Researcher: The target is human centromere protein M: MSVLRPLDKLPGLNTATILLVGTEDALLQQLADSMLKEDCASELKVHLAKSLPLPSSVNRPRIDLIVFVVNLHSKYSLQNTEESLRHVDASFFLGKVCFLATGAGRESHCSIHRHTVVKLAHTYQSPLLYCDLEVEGFRATMAQRLVRVLQICAGHVPGVSALNLLSLLRSSEGPSLEDL

The starting design is an 84-residue minibinder: GKYDLRIELAGPADDIVYLVEGILDPDEDDDESQEFTVYRVREYEDDDGNIKRNSYSREINLRELKEFLKKHPNVLSFSLVRIN

Modeller: Every structure and every effect on binding here is a computed prediction, not a measurement.

Researcher: Binder Glu59, on strand 4, hydrogen-bonds to target His47 and rests against Val58. Is E59D likely to make the binder stickier?

Modeller: No, likely unchanged, so the start remains the working design. The shorter aspartate keeps the His47 bond and exchanges Val58 for target Pro55 and a salt bridge to Arg60, apparently an even trade.

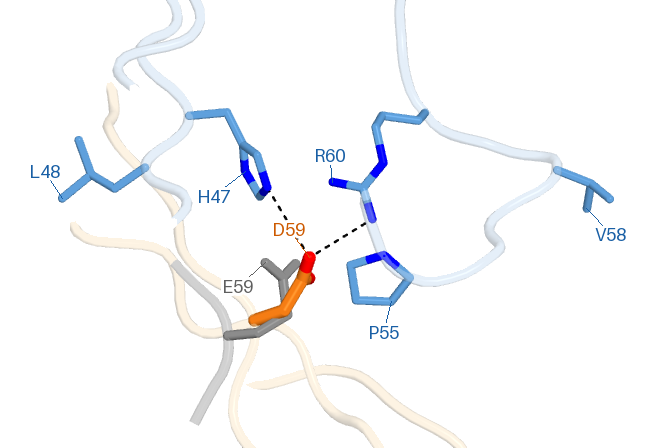
E59D near target His47, Pro55 and Arg60, with the old side chain gray, the new one orange and target residues blue. Each close-up shows one of several predicted models, with close polar atoms joined by dashes; a bond that most other predictions lack is treated as absent in the text.

Researcher: Binder Ser55, on strand 4, pairs backbone to backbone with target Leu44 and Val46. After S55M, does the binder attach better?

Modeller: No, it is predicted to attach far less well. No reliable bound arrangement emerges, so the cause is unclear, though methionine may disturb the strand pairing.

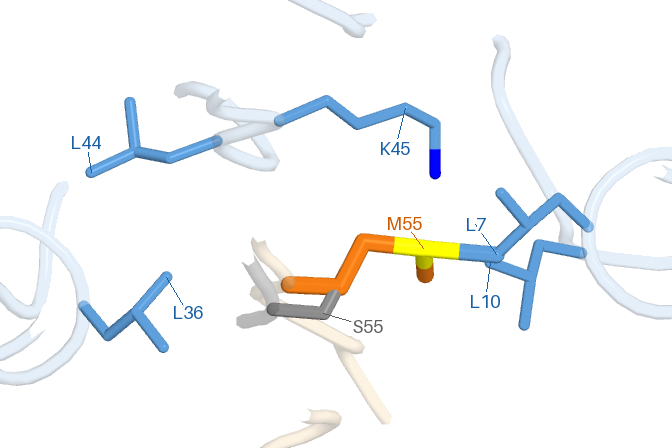
S55M with target Leu36, Leu44 and Lys45.

Researcher: Binder Arg42, on strand 3, hydrogen-bonds to the backbone of target Leu36 and touches Lys37. How does R42Q fare?

Modeller: It fares far worse in the prediction, with no dependable placement. Shorter, neutral glutamine may be unable to replace arginine against this target helix.

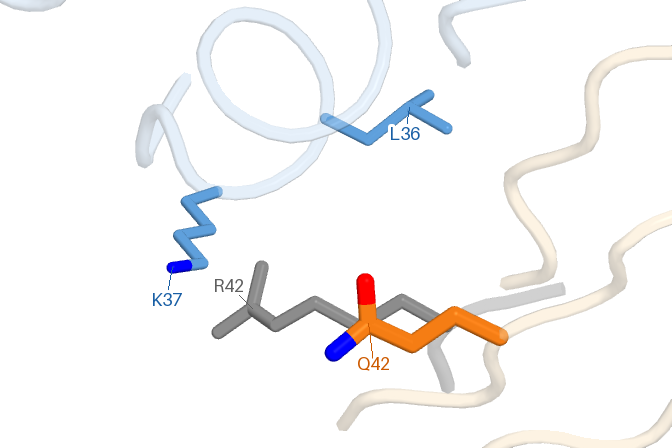
R42Q with target Leu36 and Lys37.

Researcher: Binder Arg58, on strand 4, lies against target Gln29 and Leu48. Does R58H, with R42Y at the helix contact, lose or gain affinity?

Modeller: It loses a great deal of predicted affinity, and its position is uncertain. Removing both arginines' reach and charge may matter, but their effects cannot be separated.

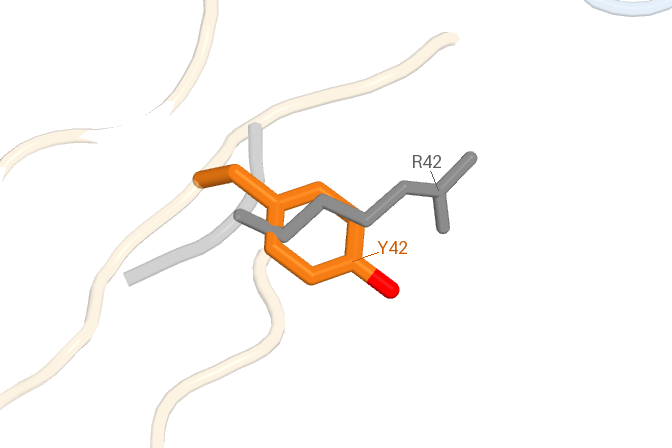
R42Y, with the old binder overlaid on the new pose and no target residue near enough to draw.

Researcher: Binder Asn54, on strand 4, hydrogen-bonds to the backbones of target Leu36, Glu38 and Leu44. Would N54F bind weaker or stronger?

Modeller: Much weaker, most likely, with no trustworthy complex predicted. Asparagine's small amide links the target's helix, loop and strand, whereas phenylalanine cannot make those bonds and probably crowds the site.

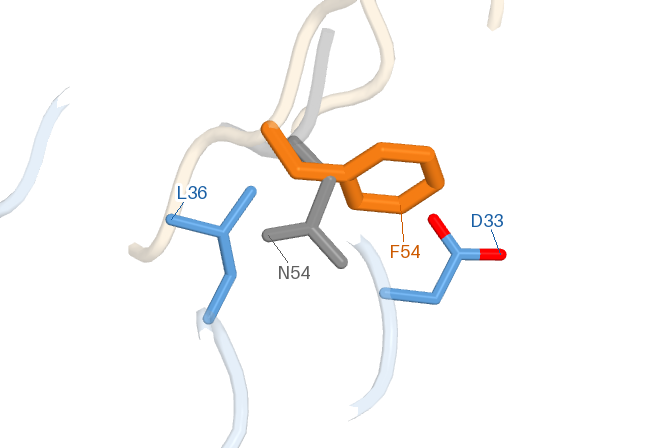
N54F near target Asp33 and Leu36, with the old binder overlaid on the new pose.

Researcher: R42K and S55E alter the binder's helix-contacting arginine and strand-pairing serine. Are they likely to make it stickier?

Modeller: No, likely far less sticky, and the prediction cannot place it reliably. Keeping a positive charge at binder position 42 is insufficient here, though either change could be responsible.

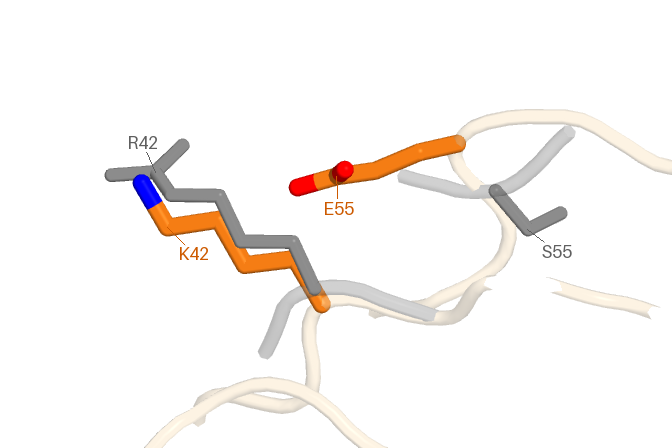
S55E and R42K, with the old binder overlaid on the new pose and no target residue near enough to draw.

Researcher: S55W replaces that same serine, and E59H the glutamate touching target His47 and Val58. Does this variant attach better?

Modeller: No, it is predicted to attach less well. Binder Trp55 keeps the backbone pairing and adds target Lys9, Leu10, Lys45 and His47, while binder His59 retains only the Val58 contact. The added packing may not repay the lost His47 bond or the cost of accommodating tryptophan.

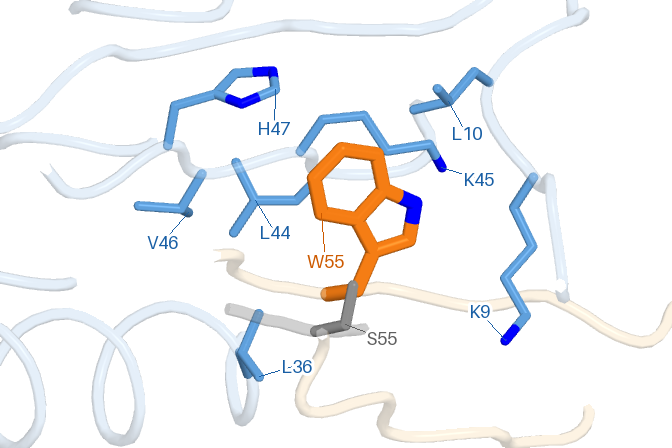
S55W with target Lys9, Leu10, Lys45 and His47.

Researcher: Binder Lys52, on strand 4, bonds to the backbones of target Cys40 and Ala41 and touches Glu43. How does K52R fare together with R58Y, beside target Gln29 and Leu48?

Modeller: It fares about equally in the prediction, so neither change is kept. Binder Arg52 retains target Ala41 and Glu43, binder Tyr58 retains Leu48, and binder Glu59 gains a salt bridge to target Arg60. That gain may offset the lost contacts.

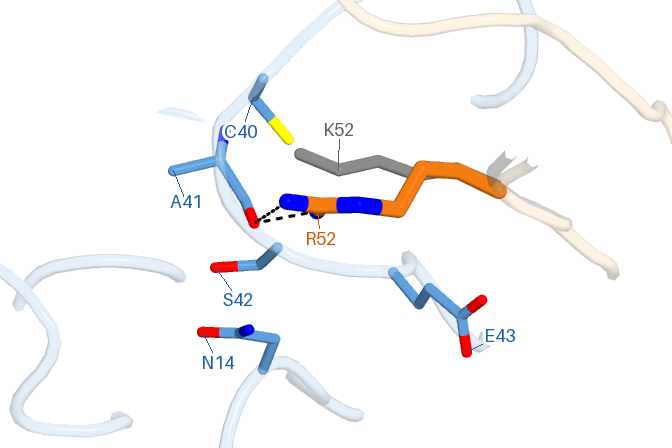
K52R with target Cys40, Ala41 and Glu43.

Researcher: N54F and S55W put rings at neighbouring binder positions that both bond to the target's backbone. Does the pair lose or gain affinity?

Modeller: It loses heavily in predicted affinity, with no credible docking. This resembles N54F alone, so losing the amide is plausibly enough to explain it.

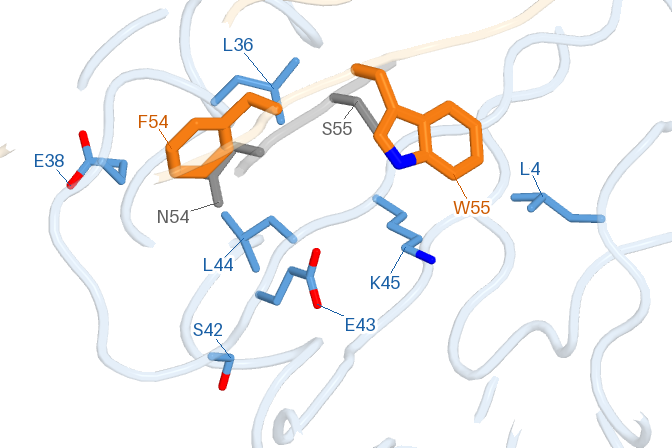
N54F and S55W with target Leu36, Glu38, Leu44 and Lys45.

Researcher: Binder Arg58 touches target Gln29 and Leu48, and binder Glu59 touches target His47 and Val58. Would R58Y with E59D bind weaker or stronger?

Modeller: Much stronger, by prediction, and this becomes the working design. Tyr58 only grazes target Gln29, His47 and Leu48, Asp59 meets target Pro55, and binder Tyr44 gains a hydrogen bond to target Asp39. These contacts do not explain so large a gain. Neither change helps in its earlier variant, suggesting that they depend on each other.

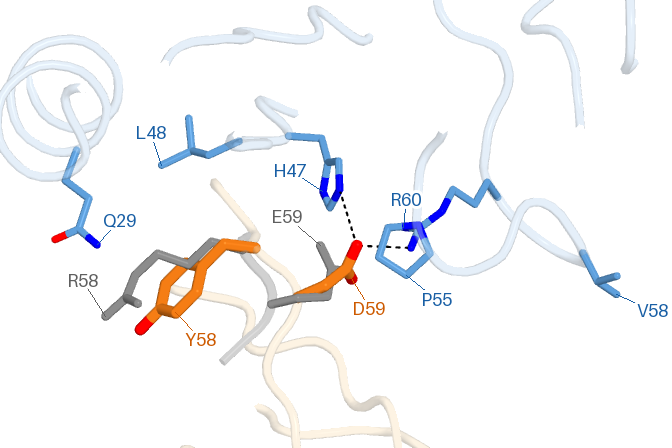
R58Y and E59D with target Gln29, His47, Leu48 and Pro55.

Researcher: Binder Lys52 now bonds to the backbone of target Cys40 and leans on Glu43. Is K52N likely to make the binder stickier?

Modeller: No, likely far less sticky. Asn52 merely brushes the target, while binder Tyr44 loses its bond to target Asp39 and binder Tyr56 leaves target Gln29. Despite new contacts elsewhere along the target loop, this design seems to need lysine's length or charge.

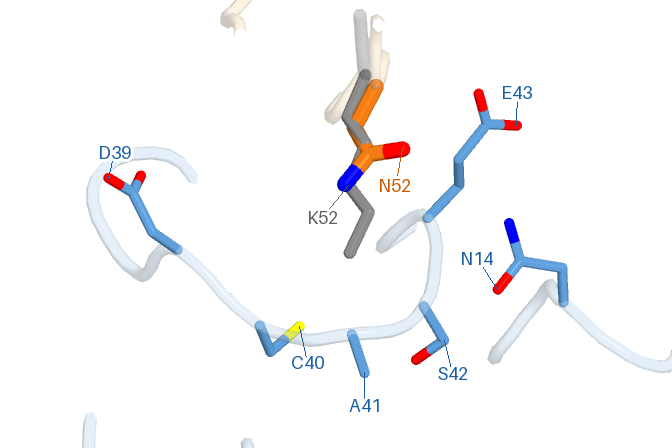
K52N with target Asn14, Cys40, Ala41 and Glu43.

Researcher: On strand 3, binder Glu35 touches target Pro55, and binder Tyr44 both touches and hydrogen-bonds to target Asp39. How do E35I and Y44W fare together?

Modeller: They fare slightly better in the prediction, and both enter the working design. Ile35 stays against Pro55, and Trp44 against Asp39 without the hydrogen bond. The binder shifts, and its Lys52 and Arg53 lose contacts with target Glu43. Nonpolar isoleucine may suit the proline ring, but neither change can be credited alone.

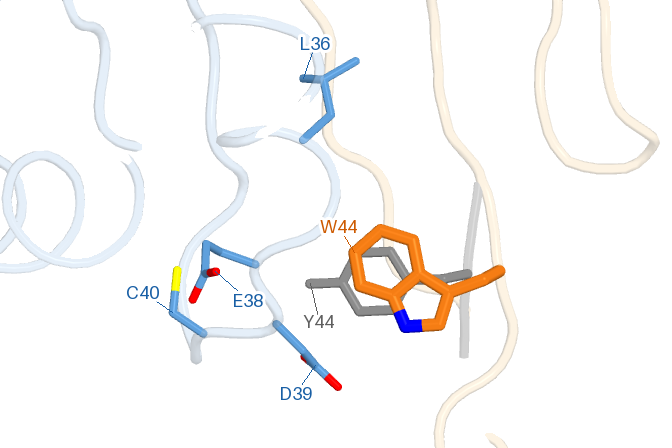
Y44W with target Leu36, Glu38, Asp39 and Cys40.

Researcher: Binder Ile35 sits on target Pro55, and binder Lys52 now salt-bridges target Asp39 while bonding to Cys40. After I35F and K52N, does the binder attach better?

Modeller: No, it is predicted to attach about as before, so the working design stands. Phe35 keeps Pro55, while Asn52 has no lasting contact. The binder shifts, bringing its Ile23 onto target Val58 and bonding its Tyr56 to target Gln29, while its Arg42 and Trp44 leave target Leu36 and Asp39. The new contacts may compensate, so the cost of K52N seems to depend on context.

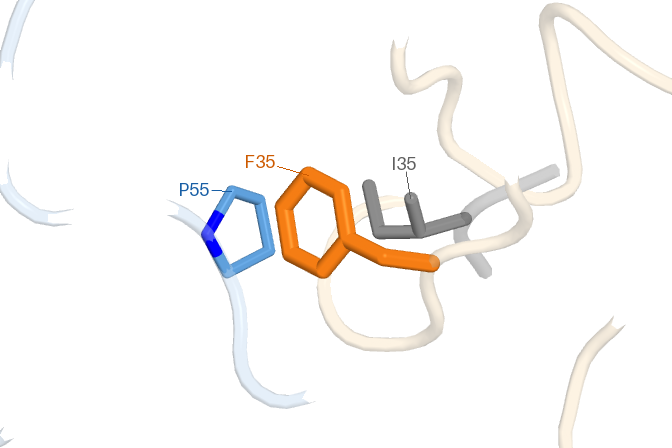
I35F with target Pro55.

Researcher: Binder Glu8, on strand 1, has no stable target contact, and binder Ser55 still pairs with target Leu44 and Val46. Does E8R with S55T lose or gain affinity?

Modeller: It loses predicted affinity. Arg8 finds no steady partner either, and Thr55 preserves the pairing, though binder Tyr56 slips off target Gln29. The contacts give no clear explanation; threonine's branch or the charge reversal could contribute.

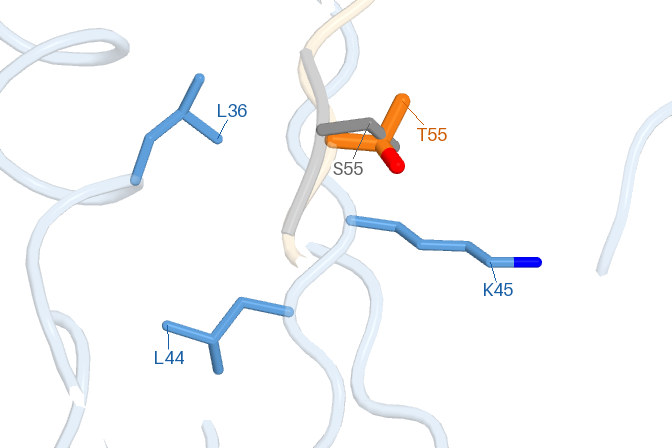
S55T with target Leu36, Leu44 and Lys45.

Researcher: Binder Tyr56, on strand 4, nestles among target Gln29, Ala32, Asp33, Leu36, Val46 and Leu48. Binder Asp59 touches target Pro55 and salt-bridges Arg60. Would Y56R with D59E bind weaker or stronger?

Modeller: Much weaker, by prediction. In a shifted complex, Arg56 salt-bridges target Asp33 but abandons Val46 and Leu48, and Glu59 trades target Arg60 for His47. Binder Arg40 loses its own Asp33 bridge, and binder Arg42 leaves Leu36. Removing the ring between the target's helix and strand is a plausible cause, though reversing E59D may also cost.

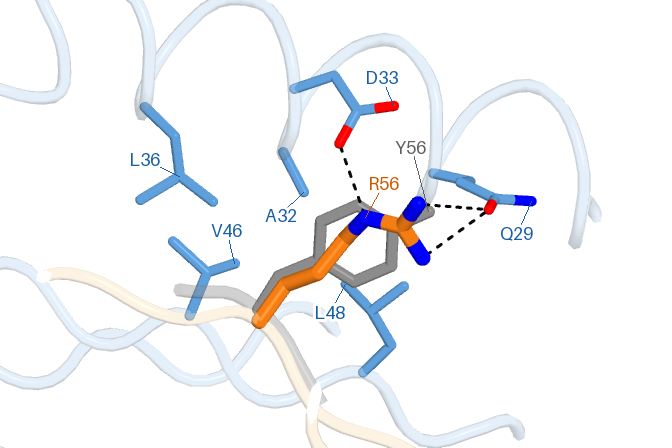
Y56R with target Gln29, Ala32, Asp33, Leu36, Val46 and Leu48.

Researcher: Binder Arg40, on strand 3, salt-bridges target Asp33. Is R40K likely to make the binder stickier?

Modeller: Yes, likely stickier, and the change is kept. Lys40 preserves the bridge and also lies against target Leu36. Its slimmer tip may let the hydrocarbon chain settle beside the leucine while the charges stay paired.

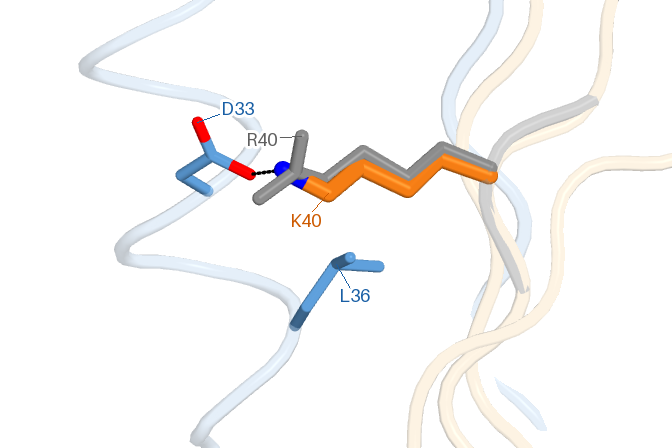
R40K with target Asp33 and Leu36.

Researcher: Which design ranks best overall?

Modeller: The one carrying E35I, R40K, Y44W, R58Y and E59D, which has a confidently modelled interface and is predicted to bind far better than the start: GKYDLRIELAGPADDIVYLVEGILDPDEDDDESQIFTVYKVREWEDDDGNIKRNSYSYDINLRELKEFLKKHPNVLSFSLVRIN

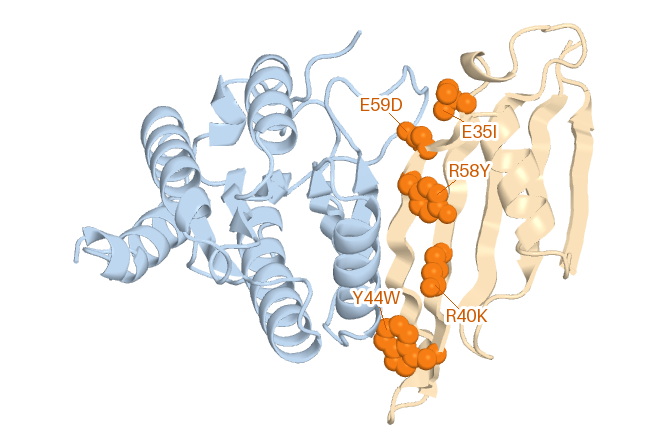
The final complex, with the target pale blue, the binder pale orange and side chains that differ from the start as orange spheres.

Researcher: What does this target want from a binder?

Modeller: The predictions favor a binder strand paired with target Leu44, Val46 and Leu48 through the backbones of binder Ser55 and Ser57. Alongside, they favor a small amide at binder position 54 to bond to the target's backbone, and an aromatic ring at 56 between the target's helix and strand.

Around that core, they favor lysine at binder position 40 for target Asp33 and Leu36, arginine at 42 for the helix backbone, and, depending on context, a long positive side chain at 52 for the loop. Binder Tyr58 and Asp59 are favored as a pair, as, more slightly, are Ile35 and Trp44.

They argue against phenylalanine at binder position 54, glutamine at 42 and, less certainly, arginine at 56. Serine is the safest choice at 55, since every variant replacing it ranks lower, although only methionine is tested alone.